Engineer: The target is a yippee-like protein from Saliceae, possibly a single domain of it: MGRLFLVDLEGSSYSCKHCRTPLALKDDIISKYFCSRNSRAYLFYNVENVTFGPKEDRMMITGKHTVADIYCVVCGSILGWKYIYAYVKAHKYKEGWFVIERCKVLNPAGTPYEANQEVQVGQQTPNGQETWMAQEAQAGGGIDVDNA

The starting design is a 67-residue minibinder: QKYTEKEKRVMFKIFKIIRDNPDKEIKRRLEELKKEHPDFDNTLKKLINLLKDIQQYLYKRVIKIIQ

This is the structural model for those sequences.
């Protein structure tokens, strides 16, 4: 019998949809233009209060990567993945960073994202060569990662 | 790996300054951050090169500011 020691996040944060455990600061968003299958995803500099699955090689739209899935430490819900290694030189900048599917979290206001809002992002080409900029941010060029 | 963990931390701080501030504030805030990091100029150059490859909008914006 032990107590979970959760990291307290100071600031606006995304939290687990099922148990409201804080996971990632809004300020740690690198890009909002990632995806997993037909779900939009966010790239974060840091994510807390997660456990890691085994390291696995996966062929992604942007090439081969080694990743570890991340799970909420409290309820075990799968949230996304951490990039461990990128085989393609252009994508090595992602190593050490985290992807969270936004449908797995509550936003900082405590509101969930509905699954029907994810479809448009998942319609990009499958080879991962496109770079695109969404009008909303203008700050991030799209890096589309499918099929984690 | 192309960047050390220390470099990534400083690059991310610079990235947030560029992302979160109007153009006229960015130069001043970068000068303040430079005082804390002896490798700042080299690290800024690395971030700019990365932005050139993956974030054309921010690249063009920051080039105008630091010229």
């Amino acid at each position: 019998m032990g107590r979970l020691f959760l990291v307290d996040l100071e600031g606006s944060s995304y939290s687990c949809k099922h148990c409201r455990t804080p996971l990632a600061l809004k300020d740690d968003i690198i890009s909002k233009y990632f995806c997993s299958r037909n779900s939009r995803a966010y790239l974060f500099y840091n994510v807390e209060n997660v456990t890691f699955g085994p390291k696995e090689d996966r062929m992604m739209i942007t090439g081969k990567h080694t990743v570890a899935d991340i799970y909420c430490v409290v309820c075990g819900s799968i949230l996304g993945w951490k990039y461990i290694y990128a085989y393609v030189k252009a994508h090595k900048y992602k190593e050490g960073w985290f992807v969270i599917e936004r449908c797995k979290v509550l936003n900082p206001a405590g509101t969930p994202y509905e699954a029907n809002q994810e479809v448009q992002v998942g319609q990009q080409t499958p080879n991962g060569q496109e770079t695109w900029m969404a009008q909303e941010a203008q700050a991030g060029g799209g890096i589309d990662v499918d099929n984690a | 790996q192309k960047y050390t963990e220390k470099e990534k931390r400083v690059m991310f701080k610079i990235f947030k300054i560029i992302r979160d501030n109007p153009d006229k504030e960015i130069k001043r805030r970068l000068e303040e951050l430079k005082k804390e990091h002896p490798d700042f100029d080299n690290t800024l150059k690395k971030l700019i090169n990365l932005l050139k490859d993956i974030q054309q909008y921010l690249y063009k914006r920051v080039i105008k500011i630091i010229q």

Where do they meet?

Analyst: All the structures and binding outcomes here are computed predictions, with no assay behind them. The site centres on target Asp27 to Phe34, Tyr45, and Lys89 to Trp97. From binder helix 1, Phe12 rests against target Asp28, Ile30 and Tyr45, and Phe15 against Ile30. Binder Lys8 hydrogen-bonds to the target backbone at Glu95, and binder Arg19 does so at Asp27 and Ile29. Binder Tyr3, Leu50 and Ile54 gather around target Tyr93.

Engineer: Is complex formation favoured or disfavoured by K8G, F12L, R19M and L58H together?

Analyst: Disfavoured, in the prediction, with no reliable placement on the target. Helix 1 gives up the hydrogen-bonding side chains of Lys8 and Arg19 and the ring of Phe12, while Leu58 in helix 4 has no lasting contact to lose. No single mutation can be blamed. The start remains the working design.

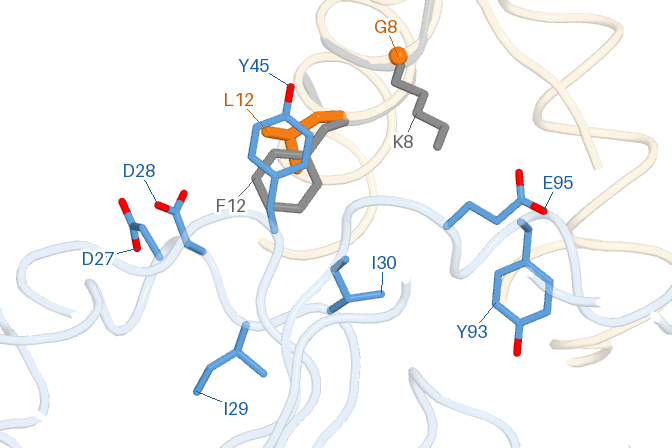
F12L and K8G on the earlier design's pose near target Asp28, Ile30, Tyr45 and Glu95, with old side chains gray, new ones orange and target residues blue. The close-ups each come from a single predicted structure, whose polar contacts are dashed; the text goes by what most predictions agree on, which may be fewer bonds.

Engineer: With R19F alone, does the binder become less sticky?

Analyst: Yes, it is predicted to be less sticky, and no dependable binding arrangement emerges. A phenyl ring cannot donate the hydrogen bonds that arginine offers the backbone of target Asp27 and Ile29, which probably explains it. Arg19 stays.

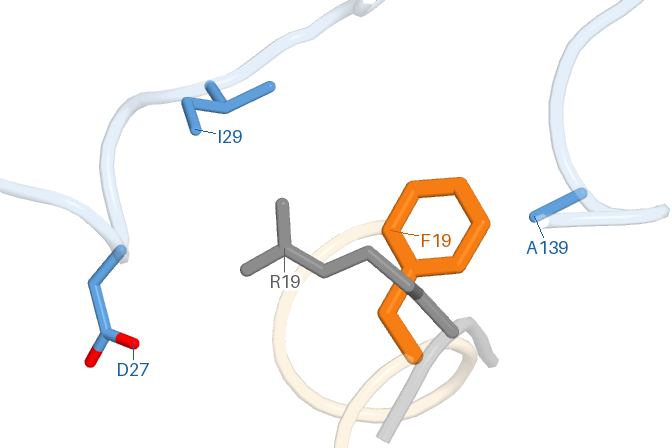
R19F on the earlier design's pose, with target Asp27, Ile29 and Ala139.

Engineer: Would F12H help or hurt the interaction?

Analyst: It is expected to hurt, leaving the binder's placement uncertain. Histidine keeps a ring but is smaller and more polar, so it likely makes a poorer cover for target Asp28, Ile30 and Tyr45. Phe12 stays.

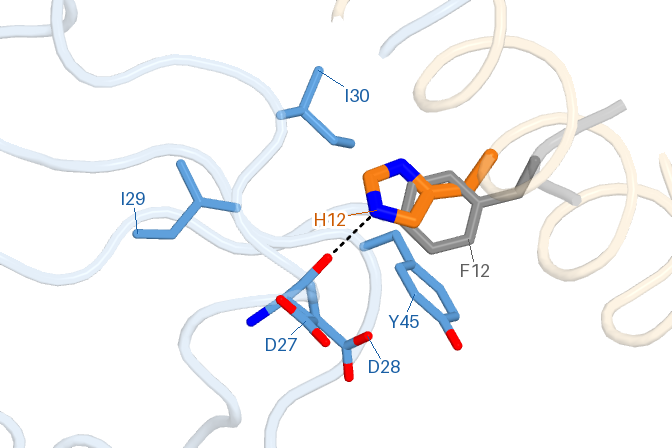
F12H beside target Asp28, Ile30 and Tyr45.

Engineer: Does Q56P favour or disfavour the complex?

Analyst: It favours the modelled complex and joins the working design. Neither glutamine nor proline holds a contact from this spot in helix 4, but binder Lys16 gains a salt bridge with target Asp27. Proline restricts the backbone, so it may act indirectly by adjusting how the binder sits.

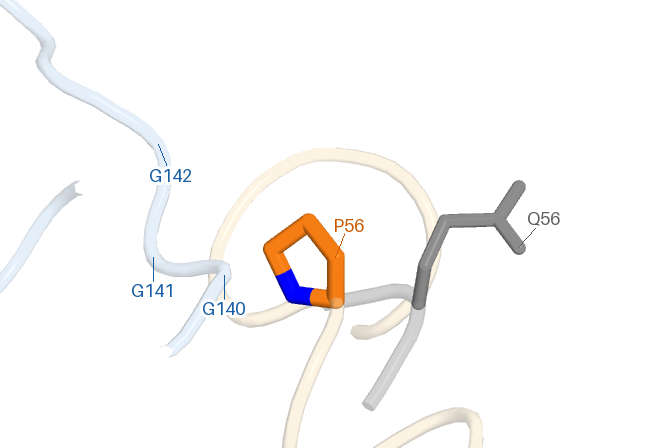
Q56P with target Gly140, Gly141 and Gly142.

Engineer: Is a variant with L50I and Y57D less sticky?

Analyst: No, it is predicted to be far stickier, and both mutations carry forward. Position 50 in helix 3 lies against target Tyr93 before and after, while position 57 in helix 4 has no persistent contact either way. Binder Tyr3 gains packing with target Lys92. Isoleucine's branching may suit the tyrosine ring, but the contacts hardly explain so large a gain, and neither mutation can take sole credit.

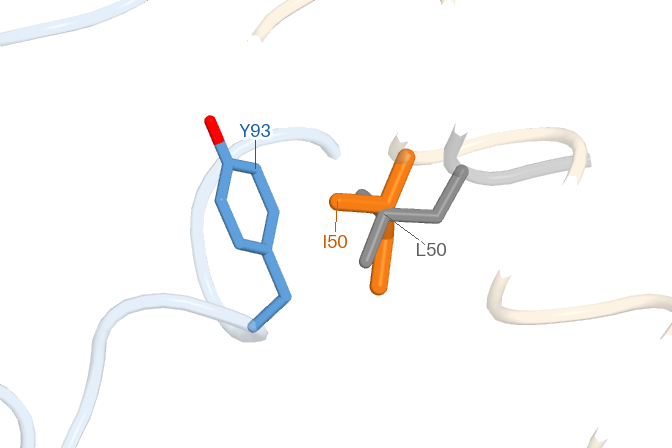
L50I beside target Tyr93.

Engineer: Would F15Y help or hurt?

Analyst: It would hurt badly, by the prediction. Binder Phe15 packs against target Ile30, whereas tyrosine hydrogen-bonds to that residue's backbone, and binder Gln55 loses its own bond there. The added hydroxyl may be competing with an existing partner, so a new hydrogen bond need not be a net gain. Phe15 stays.

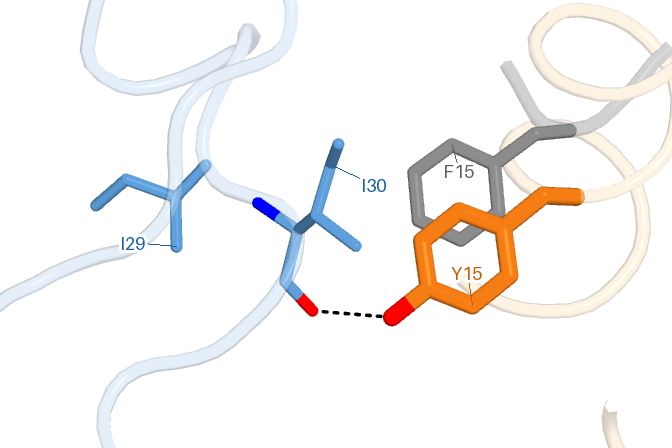
F15Y beside target Ile29 and Ile30.

Engineer: Is complex formation favoured or disfavoured by F15L?

Analyst: Neither; predicted binding is about the same. Leucine keeps a nonpolar contact with target Ile30, which seems enough in this setting. Binder Lys8 gains packing against target Trp97, while binder Lys16 loses its salt bridge to target Asp27, and these may offset each other. The working design keeps Phe15.

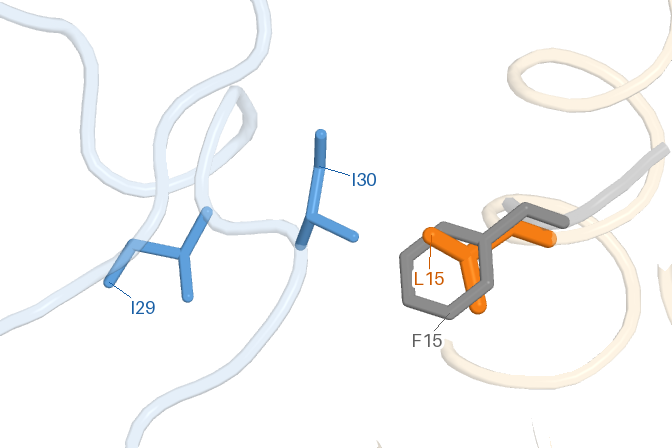
F15L beside target Ile29 and Ile30.

Engineer: Does K16R make the binder less sticky?

Analyst: Yes, less sticky, as computed. This helix 1 position stays positive, but its salt bridge moves from target Asp27 to Asp28, and binder Arg19 loses the salt bridge it has with Asp27 in the working design. The bulkier group may disturb the local charge pairing. Lys16 stays.

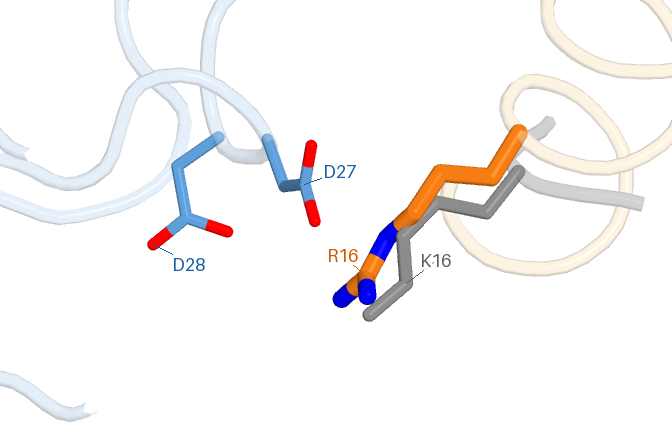
K16R with target Asp27 and Asp28.

Engineer: Would combining Q1I, F15Y, K16I and I50H help or hurt?

Analyst: It is predicted to hurt greatly, with no trustworthy bound structure, and none of it is kept. Binder Gln1, at the chain's tip, only grazes target Lys89 and Lys92. However, K16I removes the charge that pairs with target Asp27, I50H puts a polar ring where isoleucine meets target Tyr93, and F15Y is unfavourable alone. Their shares cannot be separated.

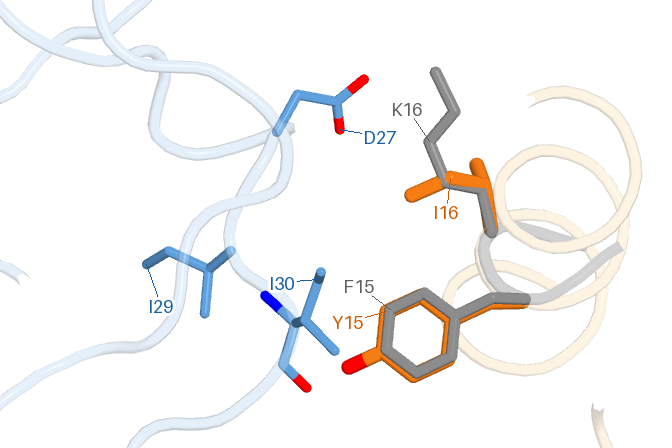
F15Y and K16I on the earlier design's pose, with target Asp27, Ile29 and Ile30.

Engineer: Is the complex favoured or disfavoured by D53H?

Analyst: Disfavoured, in the model. Asp53, in binder helix 3, brushes target Ala90, His91, Tyr93 and Gln138. With histidine, the position forms a main-chain hydrogen bond to the backbone of target Gly141. That does not explain the decline, though added bulk or lost negative charge might. Asp53 stays.

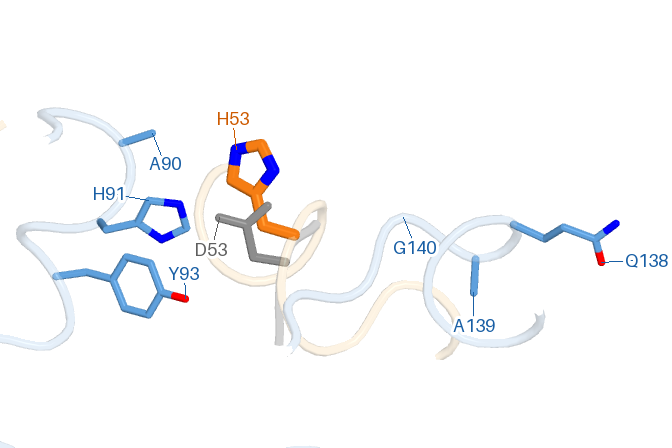
D53H with target Ala90, His91, Tyr93 and Gln138.

Engineer: With M11Q, F15S, D53A and I54M, does the binder become less sticky?

Analyst: Yes, it is expected to be far less sticky, and it finds no convincing position. Binder Met11 in helix 1 has no regular contact, but F15S removes the ring lying on target Ile30. In helix 3, D53A removes a carboxylate, and I54M alters a residue that packs against target Tyr93 and has a backbone hydrogen bond with target Ser31. Lost packing is a plausible cause, though no mutation is isolated. The working design is unchanged.

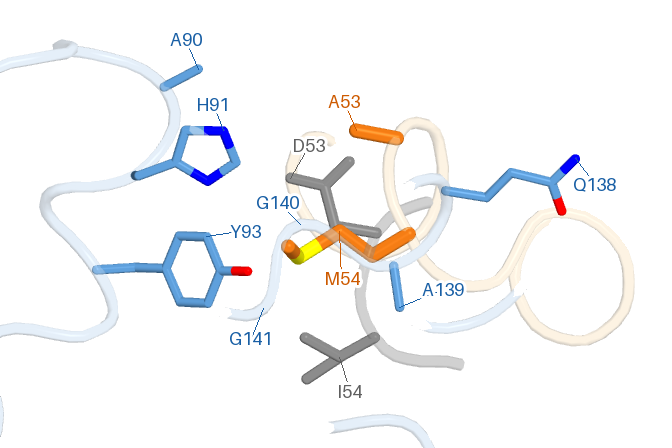
I54M and D53A on the earlier design's pose, with target Ala90, His91, Tyr93 and Gln138.

Engineer: Would K2S, I54V, P56I and I66L together help or hurt?

Analyst: They help predicted binding, and all enter the working design. Binder Val54 keeps the contact with target Tyr93 and the backbone bond with Ser31, and adds packing against Ile30 and Ser31. Binder Ile56 reaches target Ala139, where proline had no stable partner. Binder Ser2, in the opening loop, newly skims target Lys92 and Glu95, while position 66 in helix 4 stays out of steady contact. Binder Asp53 also gains a hydrogen bond to target Tyr93. The smaller valine may let helix 3 settle closer, but the credit belongs to the set.

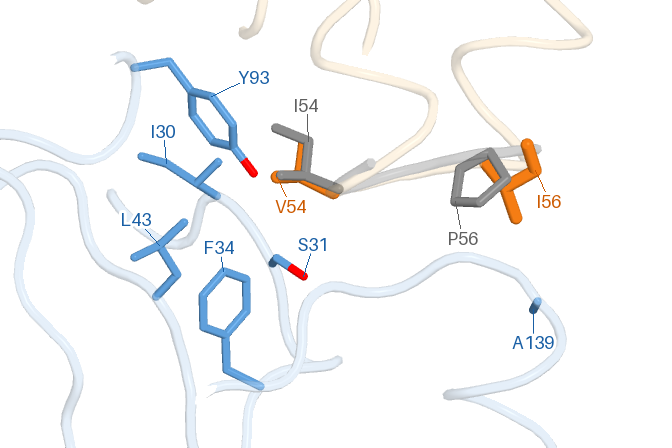
I54V and P56I with target Ile30, Ser31, Phe34, Tyr93 and Ala139.

Engineer: Does I50V favour or disfavour complex formation?

Analyst: Neither; the computed outcome is about the same. Valine still rests against target Tyr93, and binder Arg19 adds packing with target Asp27. The position seems to tolerate a slightly smaller branched, nonpolar side chain. Ile50 stays.

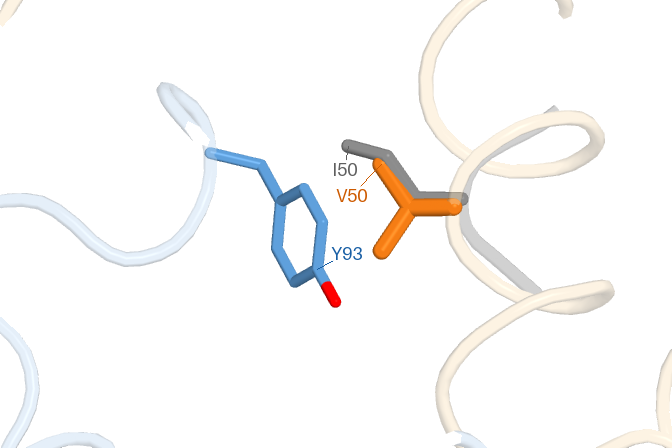
I50V beside target Tyr93.

Engineer: Is the T43L variant less sticky?

Analyst: No, it is modelled as stickier and becomes the working design. Neither threonine nor leucine at this helix 3 position keeps in touch with the target, so contacts offer no explanation. Leucine generally suits helices better and may steady the binder's fold.

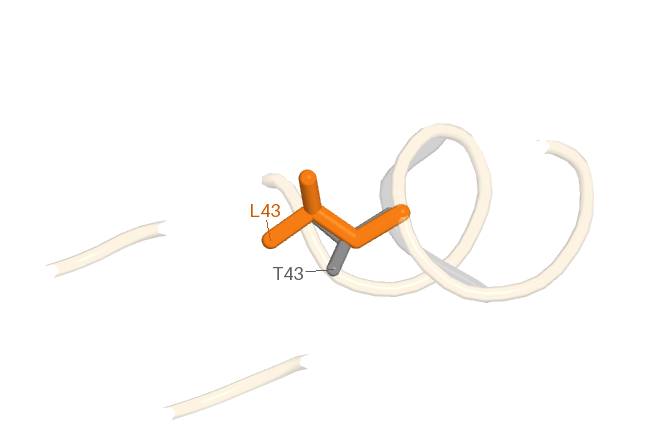
T43L, with no target residue near enough to be drawn.

Engineer: Would F15L help or hurt in this working design?

Analyst: Here it is predicted to hurt. Leucine only grazes target Ile29 and Ile30, where phenylalanine packs against Ile30. Binder Arg19 loses its salt bridge to target Asp27, and binder Asp53 its packing with target Tyr93. Binder Gln55 gains contact with target Ser31, and binder Asp20 no longer sits near the like charge of target Asp27, but apparently these do not compensate. Since the same mutation is neutral in the earlier setting, leucine's adequacy seems to depend on the rest of the binder. Phe15 stays.

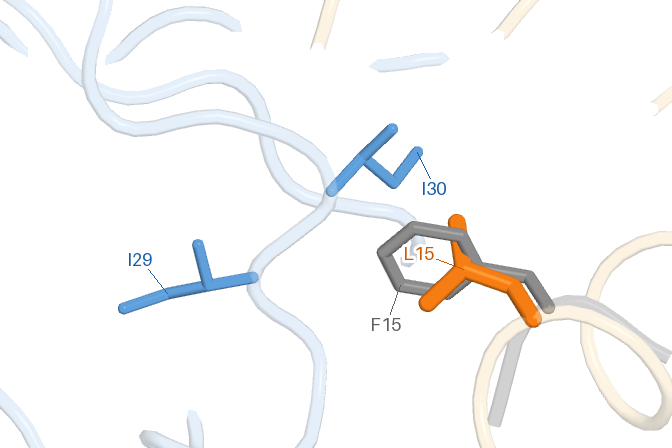
F15L with target Ile29 and Ile30.

Engineer: Is complex formation favoured or disfavoured by I50K?

Analyst: Strongly disfavoured, in the prediction, and the binder cannot be placed with any certainty. Leucine, isoleucine and valine all offer target Tyr93 a nonpolar surface, whereas lysine brings a charge that is probably costly to bury. Ile50 stays.

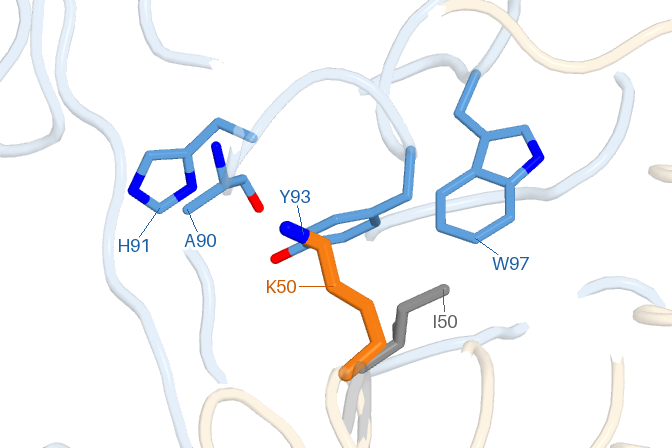
I50K on the earlier design's pose, with target Ala90, His91, Tyr93 and Trp97.

Engineer: Which design ranks best overall?

Analyst: The one carrying K2S, T43L, L50I, I54V, Q56I, Y57D and I66L, which is predicted to bind far better than the start, with a confidently modelled interface: QSYTEKEKRVMFKIFKIIRDNPDKEIKRRLEELKKEHPDFDNLLKKLINILKDVQIDLYKRVIKILQ

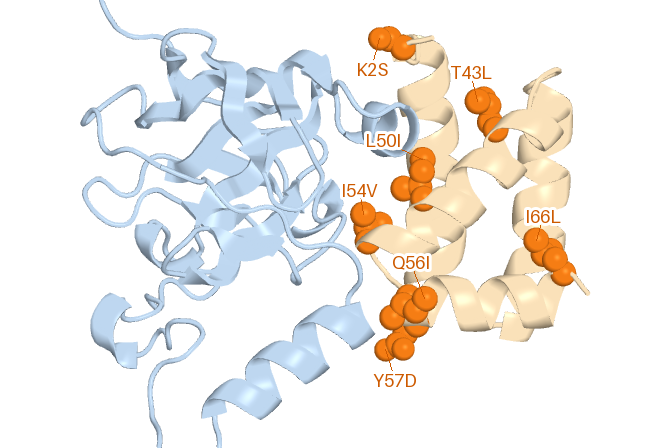
The whole final complex, with the target pale blue, the binder pale orange and side chains that differ from the start as orange spheres.

Engineer: What does this target want from a binder?

Analyst: The predictions favour nonpolar cover for target Ile30 and Tyr93. Around Ile30, that means phenylalanine at binder positions 12 and 15, with Phe12 also reaching target Asp28 and Tyr45. Around Tyr93, it means isoleucine or valine at binder position 50, alongside Tyr3 and a hydrogen-bonding Asp53. Binder Val54 spans both patches and touches target Phe34.

They also favour specific polar partners. Binder Arg19 pairs with target Asp27 and bonds to the backbone there and at Ile29, and lysine outranks arginine at binder position 16. Binder Gln55 bonds to the backbone of target Ile30, while binder Ser2 and Lys8 engage target Glu95. Away from the interface, leucine is preferred to threonine at binder position 43.

In the binder, the predictions argue against histidine at 12 or 53, phenylalanine at 19, and especially tyrosine at 15 or lysine at 50. Leucine at 15 is neutral at best, so even a conservative mutation needs judging in the design that will carry it.